# A nanobody against a grass gamma-soluble NSF attachment protein

The target, gamma-soluble NSF attachment protein from Poaceae (possibly a single domain): VPCVQAYLSAIIIYLYAHDFQQAQKCYNDCSEVQGFLSSDQNRCAMKLLSAYEEGDAEEIKRAAQSSAINHLDHVVIRLARKLPTGDLQAIKKDVGGDDGDSLDEDDLT

The starting nanobody: QVQLVESGGGLVQVGGSLRLSCVVSGSIPIINFIGWYRQAPGKRREMVADIDSGGSTDYAGSVKGRFTISRDNAKKTSYLQMNNVKPEDTGVYYCRLYSGGFYWGQGTQVTVSS

Backbone model:
């Protein structure tokens, strides 16, 4: 069973790479893994994804200071501190509705 | 499709109490988090509380100690108990969930009157 810290790290890496859709897919996959749903890493991941969906740059920064992140590899911690906030409106459009606006968003990118 | 239906909003006097409900229906995989957000007139929508599948909660500082979020997994329902309400609690309250994506309800109006 993968470590819950590894799942949070992967989500942070995807977010750093400006790939919200892959971060979301990774989170969905992690949610089926035993132990993740009750973890602090789950809440941290959810807070980050939510902040990106809402376009809330201040919440992104706050969530990136979560204690769950402090237990990750130092490289990932540094990435979390540098998470991009520049294209939040585009991210918001990608996940704001059901499947209609995104036209197979899981398949496009 | 997943649907979220909020209920329980209305007029409440300052210092009073109100209980909001959010029922999740439709074809749903695992319900991860259920949360409550609110939007006051002229303000951005803000988080009020959330609760994970195991019952662990988080609250905005402005409501901590006054509001309580809970969930009934068997009924796929979340409750927001609002106690000692204040005029600044006035707004539209939205239920939100994560289950394969983020979903929003249509909102329920809460108006706090003196």
């Amino acid at each position: 069973v993968p470590c819950v810290q590894a799942y949070l790290s992967a989500i942070i890496i995807y977010l750093y790479a400006h790939d919200f859709q892959q971060a979301q897919k990774c989170y969905n996959d992690c949610s089926e893994v035993q132990g993740f749903l009750s973890s602090d890493q789950n809440r941290c991941a959810m807070k980050l994804l939510s902040a990106y969906e809402e376009g809330d740059a201040e919440e992104i920064k706050r969530a990136a200071q979560s204690s769950a992140i402090n237990h990750l590899d130092h490289v990932v911690i540094r990435l979390a501190r540098k998470l991009p906030t520049g294209d939040l409106q585009a991210i918001k459009k990608d996940v704001g509705g059901d499947d209609g606006d995104s036209l197979d968003e899981d398949d496009l990118t | 499709q997943v649907q979220l239906v909020e209920s329980g909003g209305g007029l409440v006097q300052v210092g009073g109490s109100l209980r909001l409900s959010c029922v999740v229906s439709g074809s749903i995989p695992i319900i991860n988090f259920i949360g409550w957000y609110r939007q006051a007139p002229g303000k951005r929508r803000e988080m009020v509380a959330d609760i994970d599948s195991g019952g662990s909660t988080d609250y905005a500082g402005s409501v901590k100690g006054r509001f309580t979020i809970s969930r009934d997994n068997a009924k796929k329902t979340s409750y927001l108990q609002m106690n000692n309400v204040k005029p600044e609690d006035t707004g539209v309250y939205y239920c939100r969930l994560y289950s394969g994506g983020f979903y929003w309800g249509q909102g329920t109006q809460v108006t706090v009157s003196s």

The site was largely helical. Target Tyr27, Met46 and Leu49 offered a hydrophobic surface, bordered by polar Gln24 and Asn28, basic Arg43 and Lys47, and acidic Glu53 and Glu54. Residues are numbered sequentially along each chain, rather than by an antibody scheme.

Every structure and outcome here was computed, and none was measured experimentally. Each step edited the best design so far, called the template.

## The CDR3 tip and the CDR1 edge

The G100Y/G101I variant was expected to bind more tightly than the starting nanobody. Binder Gly100 had only grazed target Asn28, whereas Tyr100 packed against it and formed a backbone hydrogen bond. Ile101 merely brushed target Gln24, and binder Asn32 lost its hydrogen bond to target Asn42. Replacing flexible glycines may also have steadied the loop. This variant became the template.

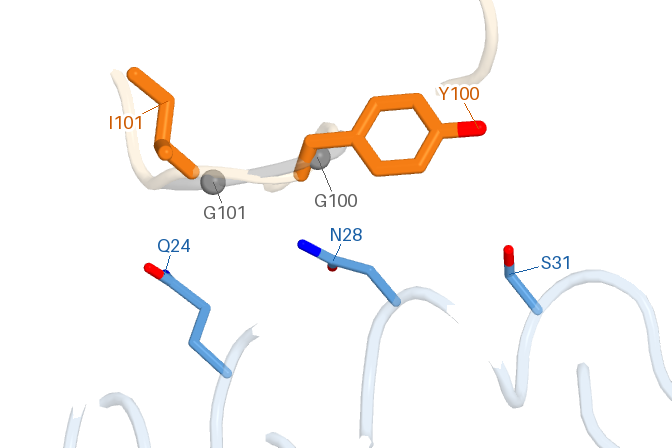
G100Y/G101I near target Gln24, Asn28 and Ser31, with old side chains gray, new ones orange and target residues blue. The close-ups each come from a single predicted structure, whose polar contacts are dashed; the description keeps to bonds found in a majority of the models.

Once N32H/Y100L/I101D was in the sequence, predicted affinity was far lower. The edits removed the ring lying against target Asn28 and altered two marginal contacts, one by adding a charge. No reliable binding geometry emerged, so the new contacts were unknown.

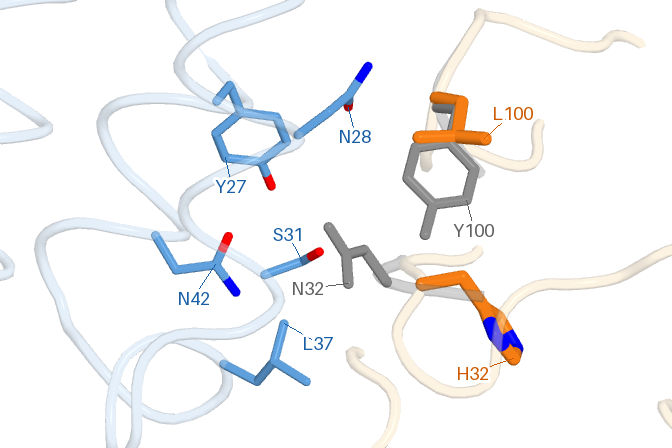
Y100L and N32H, overlaid on the template's pose, near target Tyr27, Asn28 and Leu37.

With N32L/D52W/R96N, the binder appeared to bind much less tightly in the model and could not be placed with confidence. Binder Asn32 and Asp52 had made only glancing contacts, but Arg96 had hydrogen-bonded to target Ser50 and paired with Glu54. Crowding by tryptophan or a short polar residue at 96 could have been responsible.

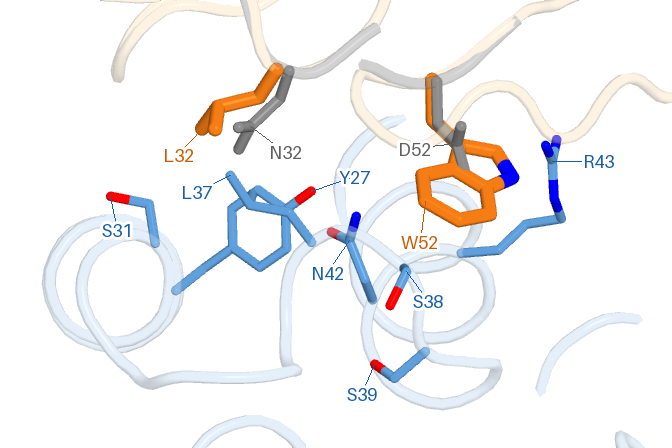
D52W and N32L, overlaid on the template's pose, near target Tyr27, Leu37 and Arg43.

## CDR2 and the basic patch

The predicted effect of D50Y/Y100F on affinity was strongly detrimental, and the pose became uncertain. Binder Asp50 had formed salt bridges with target Arg43 and Lys47. Position 100 lost only a hydroxyl, so the bulky ring at 50 seemed the likelier cause.

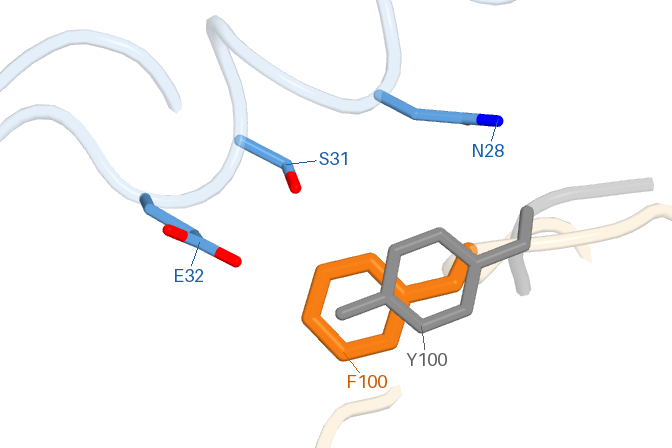
Y100F beside target Asn28, Ser31 and Glu32.

The complex bearing D58Y/Y98W was likely far looser than the template's, with no dependable structure. The edits removed binder Asp58's salt bridge to target Lys47 and enlarged Tyr98, which had fitted against target Tyr27 while hydrogen-bonding to Asn28. Either could have mattered.

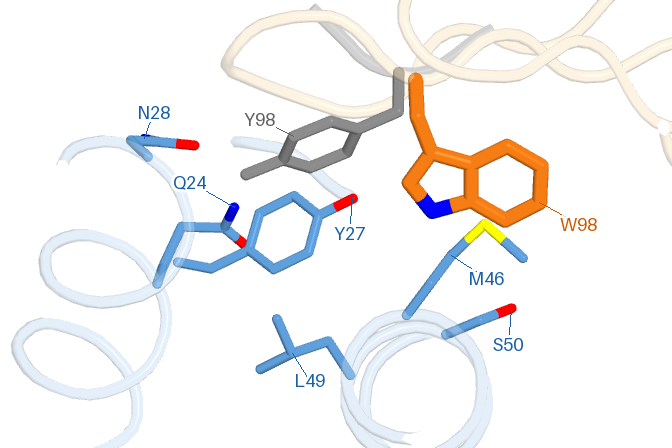
Y98W among target Tyr27, Asn28 and Met46.

One would have expected N32G/D50N to bind far more weakly than the template. Asparagine kept the shape of binder Asp50 without its charge, while glycine may have loosened CDR1. With no convincing pose, their effects could not be separated.

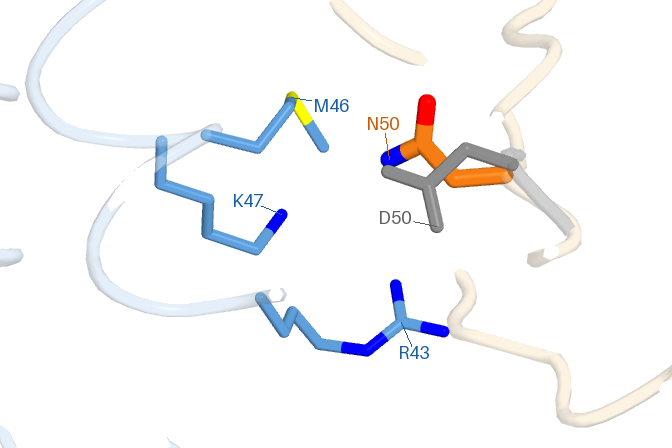
D50N, overlaid on the template's pose, near target Arg43, Met46 and Lys47.

## The surface around target Met46

With F33L/Y100V in place, computed affinity fell steeply and the pose was unresolved. Binder Phe33 had rested on target Asn42, Arg43 and Met46, and Tyr100 on Asn28. Smaller, branched side chains probably covered these surfaces less well than flat rings.

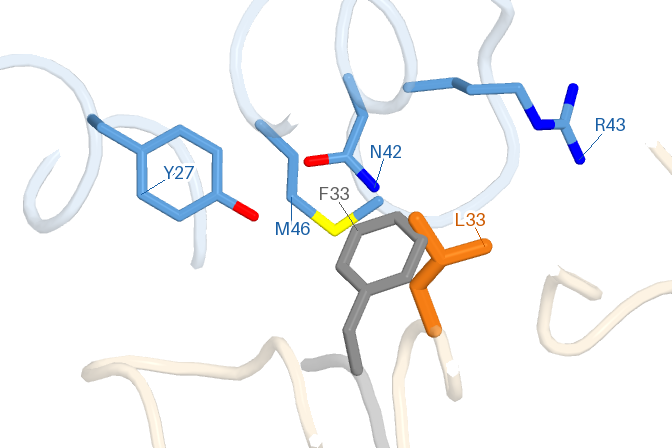
F33L near target Asn42, Arg43 and Met46.

Carrying S53I/T57Y/F102A, the binder appeared much weaker in the prediction and found no clear orientation. Binder Ser53 and Thr57 had been peripheral, whereas Phe102 had spanned target Met46, Leu49, Ser50 and Glu53. An alanine methyl could hardly have filled that space.

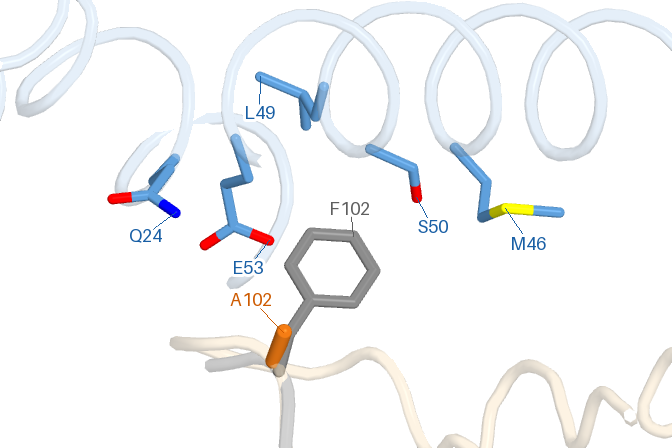
F102A facing target Met46, Leu49, Ser50 and Glu53.

The modelled effect of I30Y/F102I was severely detrimental, again without a trustworthy pose. Position 102 stayed hydrophobic but lost its ring, suggesting that shape mattered there. However, tyrosine at binder position 30, previously just touching target Ser31 and Leu37, could also have interfered.

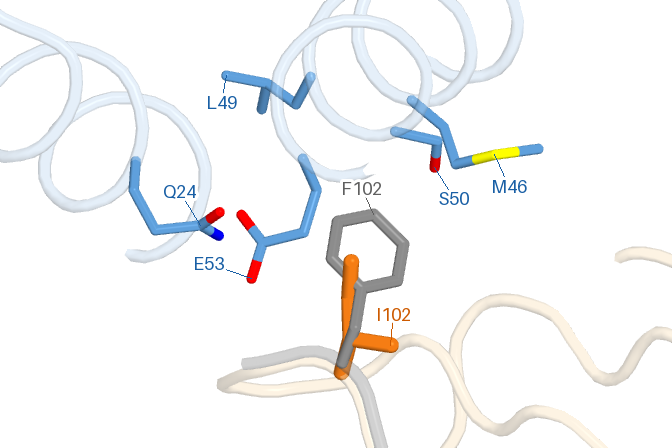
F102I facing target Met46, Leu49 and Glu53.

The T57S/Y98F complex was likely about as tight as the template's. Binder Ser57 skimmed target Arg43, as threonine had. Phe98 gave up the hydrogen bond to target Asn28 but stayed on Tyr27 and reached Met46. Binder Arg96's salt bridge and Tyr100's backbone hydrogen bond also disappeared. Ring packing at 98 thus seemed more important than the hydroxyl. The template was retained.

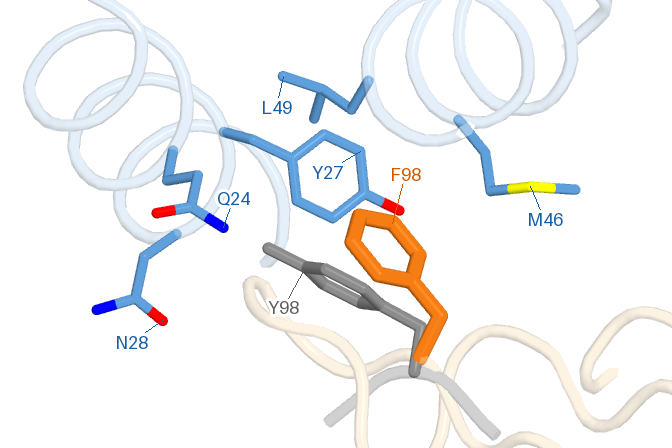
Y98F among target Tyr27, Asn28 and Met46.

The D58G/I101S/F102L variant was expected to bind far more weakly, and its placement was unreliable. It lost the charge paired with target Lys47 and the ring over Met46 and Leu49, besides a slight contact with Gln24. Leucine's own share remained unknown.

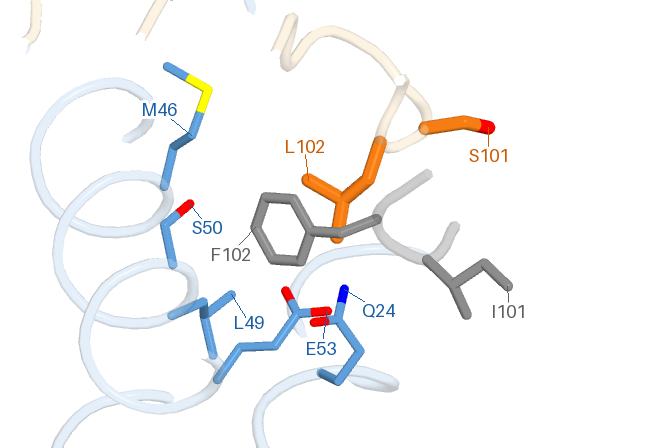
F102L and I101S near target Gln24, Met46 and Leu49.

After D52H/Y98H, predicted affinity was much lower, with no settled pose. Smaller and more polar than tyrosine, histidine at 98 may have covered target Tyr27 poorly. The other histidine replaced binder Asp52, which had lain loosely beside target Leu37, Ser38 and Arg43.

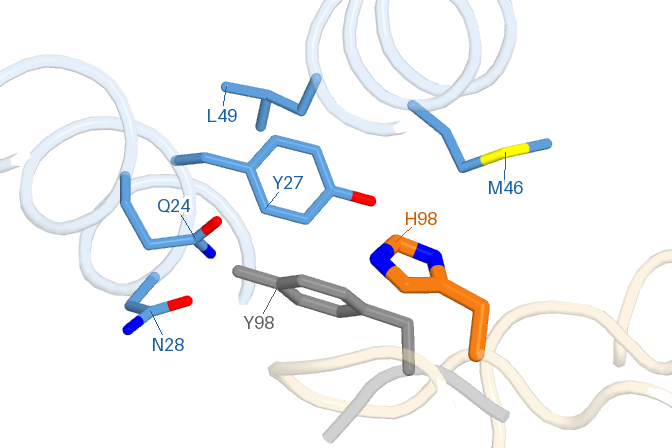
Y98H near target Tyr27, Asn28 and Met46.

## CDR2 and the flanks of CDR3

With I28V/D52M, the modelled binder appeared to bind more tightly. Binder position 28 made no lasting contact before or after, but Met52 packed against target Asn42, Arg43 and Met46. A flexible, nonpolar chain plausibly suited this surface better than a short carboxylate.

The pose also shifted. Binder Asn32 settled on target Tyr27, and binder Tyr37 and Ser56 gained hydrogen bonds to target Ser50 and Arg43, respectively. Binder Phe33 left target Asn42 and Arg43, and binder Arg44 lost its salt bridge to target Asp56. This variant became the template.

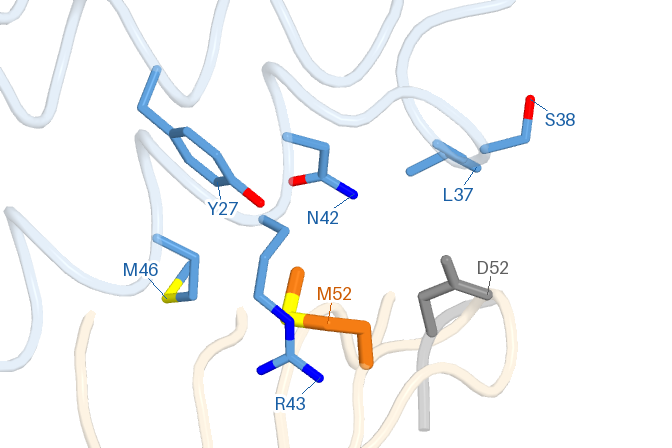
D52M beside target Asn42, Arg43 and Met46.

The computed effect of R96N/Y98I was heavily detrimental, leaving the geometry undetermined. Binder Arg96 had engaged target Ser50, Glu53 and Glu54, while Tyr98 had covered Gln24, Tyr27 and Met46 and bonded to Asn28. Both replacements probably fell short of those surfaces.

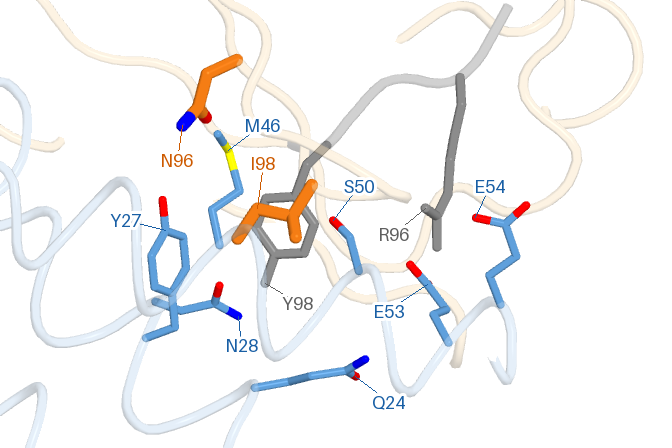
Y98I and R96N near target Tyr27, Met46, Ser50 and Glu53.

The complex with S56K/F102N was likely much looser and yielded no credible pose. Binder Ser56 had hydrogen-bonded to target Arg43, which a lysine might repel. Asparagine at 102 put a small amide where a ring had covered target Met46 and Leu49.

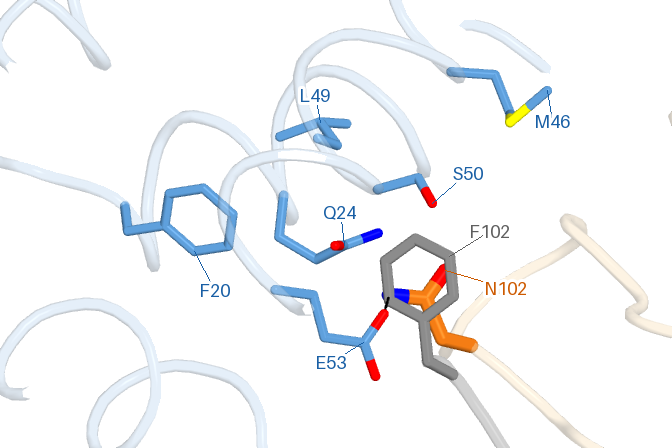
F102N facing target Phe20, Met46 and Leu49.

One would have expected D50S/R96L/Y100F to bind more tightly than the template. Binder Ser50 made no stable contact, abandoning the salt bridges to target Arg43 and Lys47. Leu96 traded arginine's polar bonds for packing on target Glu53. Phe100 kept both packing and backbone bonding with target Asn28, losing a hydrogen bond to Glu32.

Elsewhere, binder Phe33, Arg45 and Phe102 gained packing on target Ser50, Glu54 and Phe20, respectively. Binder Tyr37 lost its hydrogen bond, and Met52 and Ser56 drew back from target Arg43. Nonpolar packing may have outweighed salt bridges that were costly to desolvate, although no edit could be credited alone. The charges at 50 and 96 were evidently dispensable in this setting, and the variant became the template.

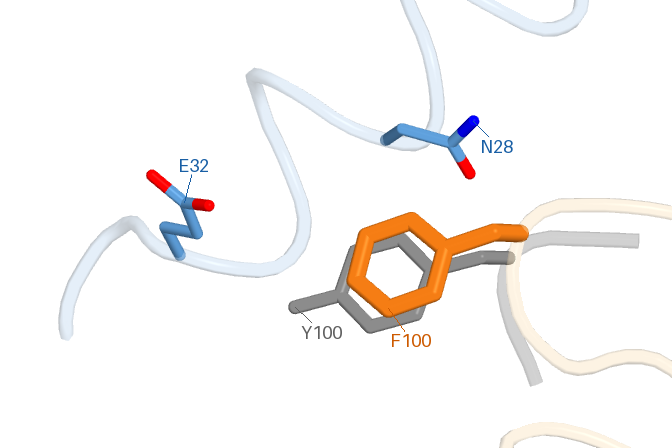
Y100F beside target Asn28 and Glu32.

Once F33M/S56Y/F102N was introduced, predicted affinity dropped sharply and no firm pose remained. Binder Phe33 had packed on target Met46 and Ser50, and Phe102 on the patch extending from Phe20 to Glu53. Losing both rings probably mattered more than enlarging Ser56, by then barely in reach of target Arg43.

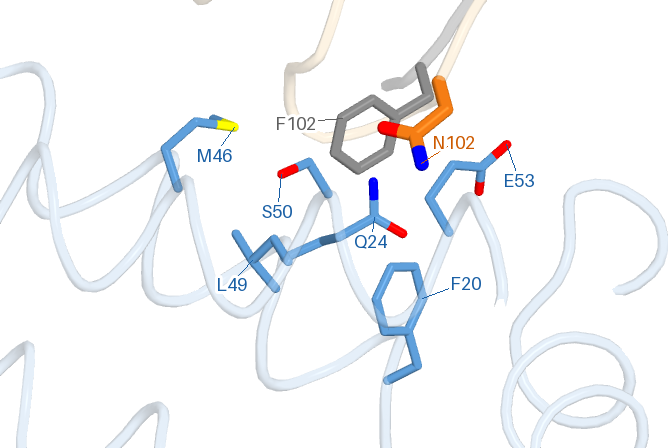
F102N, overlaid on the template's pose, near target Phe20, Met46 and Leu49.

## The interface as a whole

The best design carried I28V/D50S/D52M/R96L/G100F/G101I. It was predicted to bind far more tightly than the starting nanobody, with a confidently modelled interface.

Its sequence: QVQLVESGGGLVQVGGSLRLSCVVSGSVPIINFIGWYRQAPGKRREMVASIMSGGSTDYAGSVKGRFTISRDNAKKTSYLQMNNVKPEDTGVYYCLLYSFIFYWGQGTQVTVSS

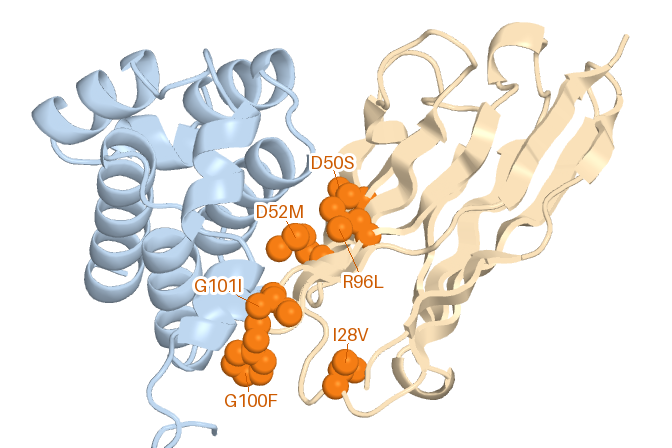
The final complex, with the target pale blue, the binder pale orange and side chains that differ from the start as orange spheres.

The predictions favored a nonpolar cluster around target Met46, built from binder Phe33, Met52, Phe102 and either tyrosine or phenylalanine at 98, which also covered target Tyr27. They favored another ring at binder position 100 against target Asn28, and leucine at 96 against target Glu53 together with a small serine at 50. At the rim, binder Asp58 paired with target Lys47, despite lying near Glu59, while framework Tyr37, Arg45 and Trp104 met the target's acidic Glu53 and Glu54 patch.

The models disfavored variants that replaced the rings at binder positions 33, 100 or 102 with nonaromatic residues, put tryptophan, histidine or isoleucine at 98, placed asparagine at 50 or 96, added bulk at 50 or 56, or removed Asp58. Because these edits always came in combination, they marked risks rather than proven individual causes.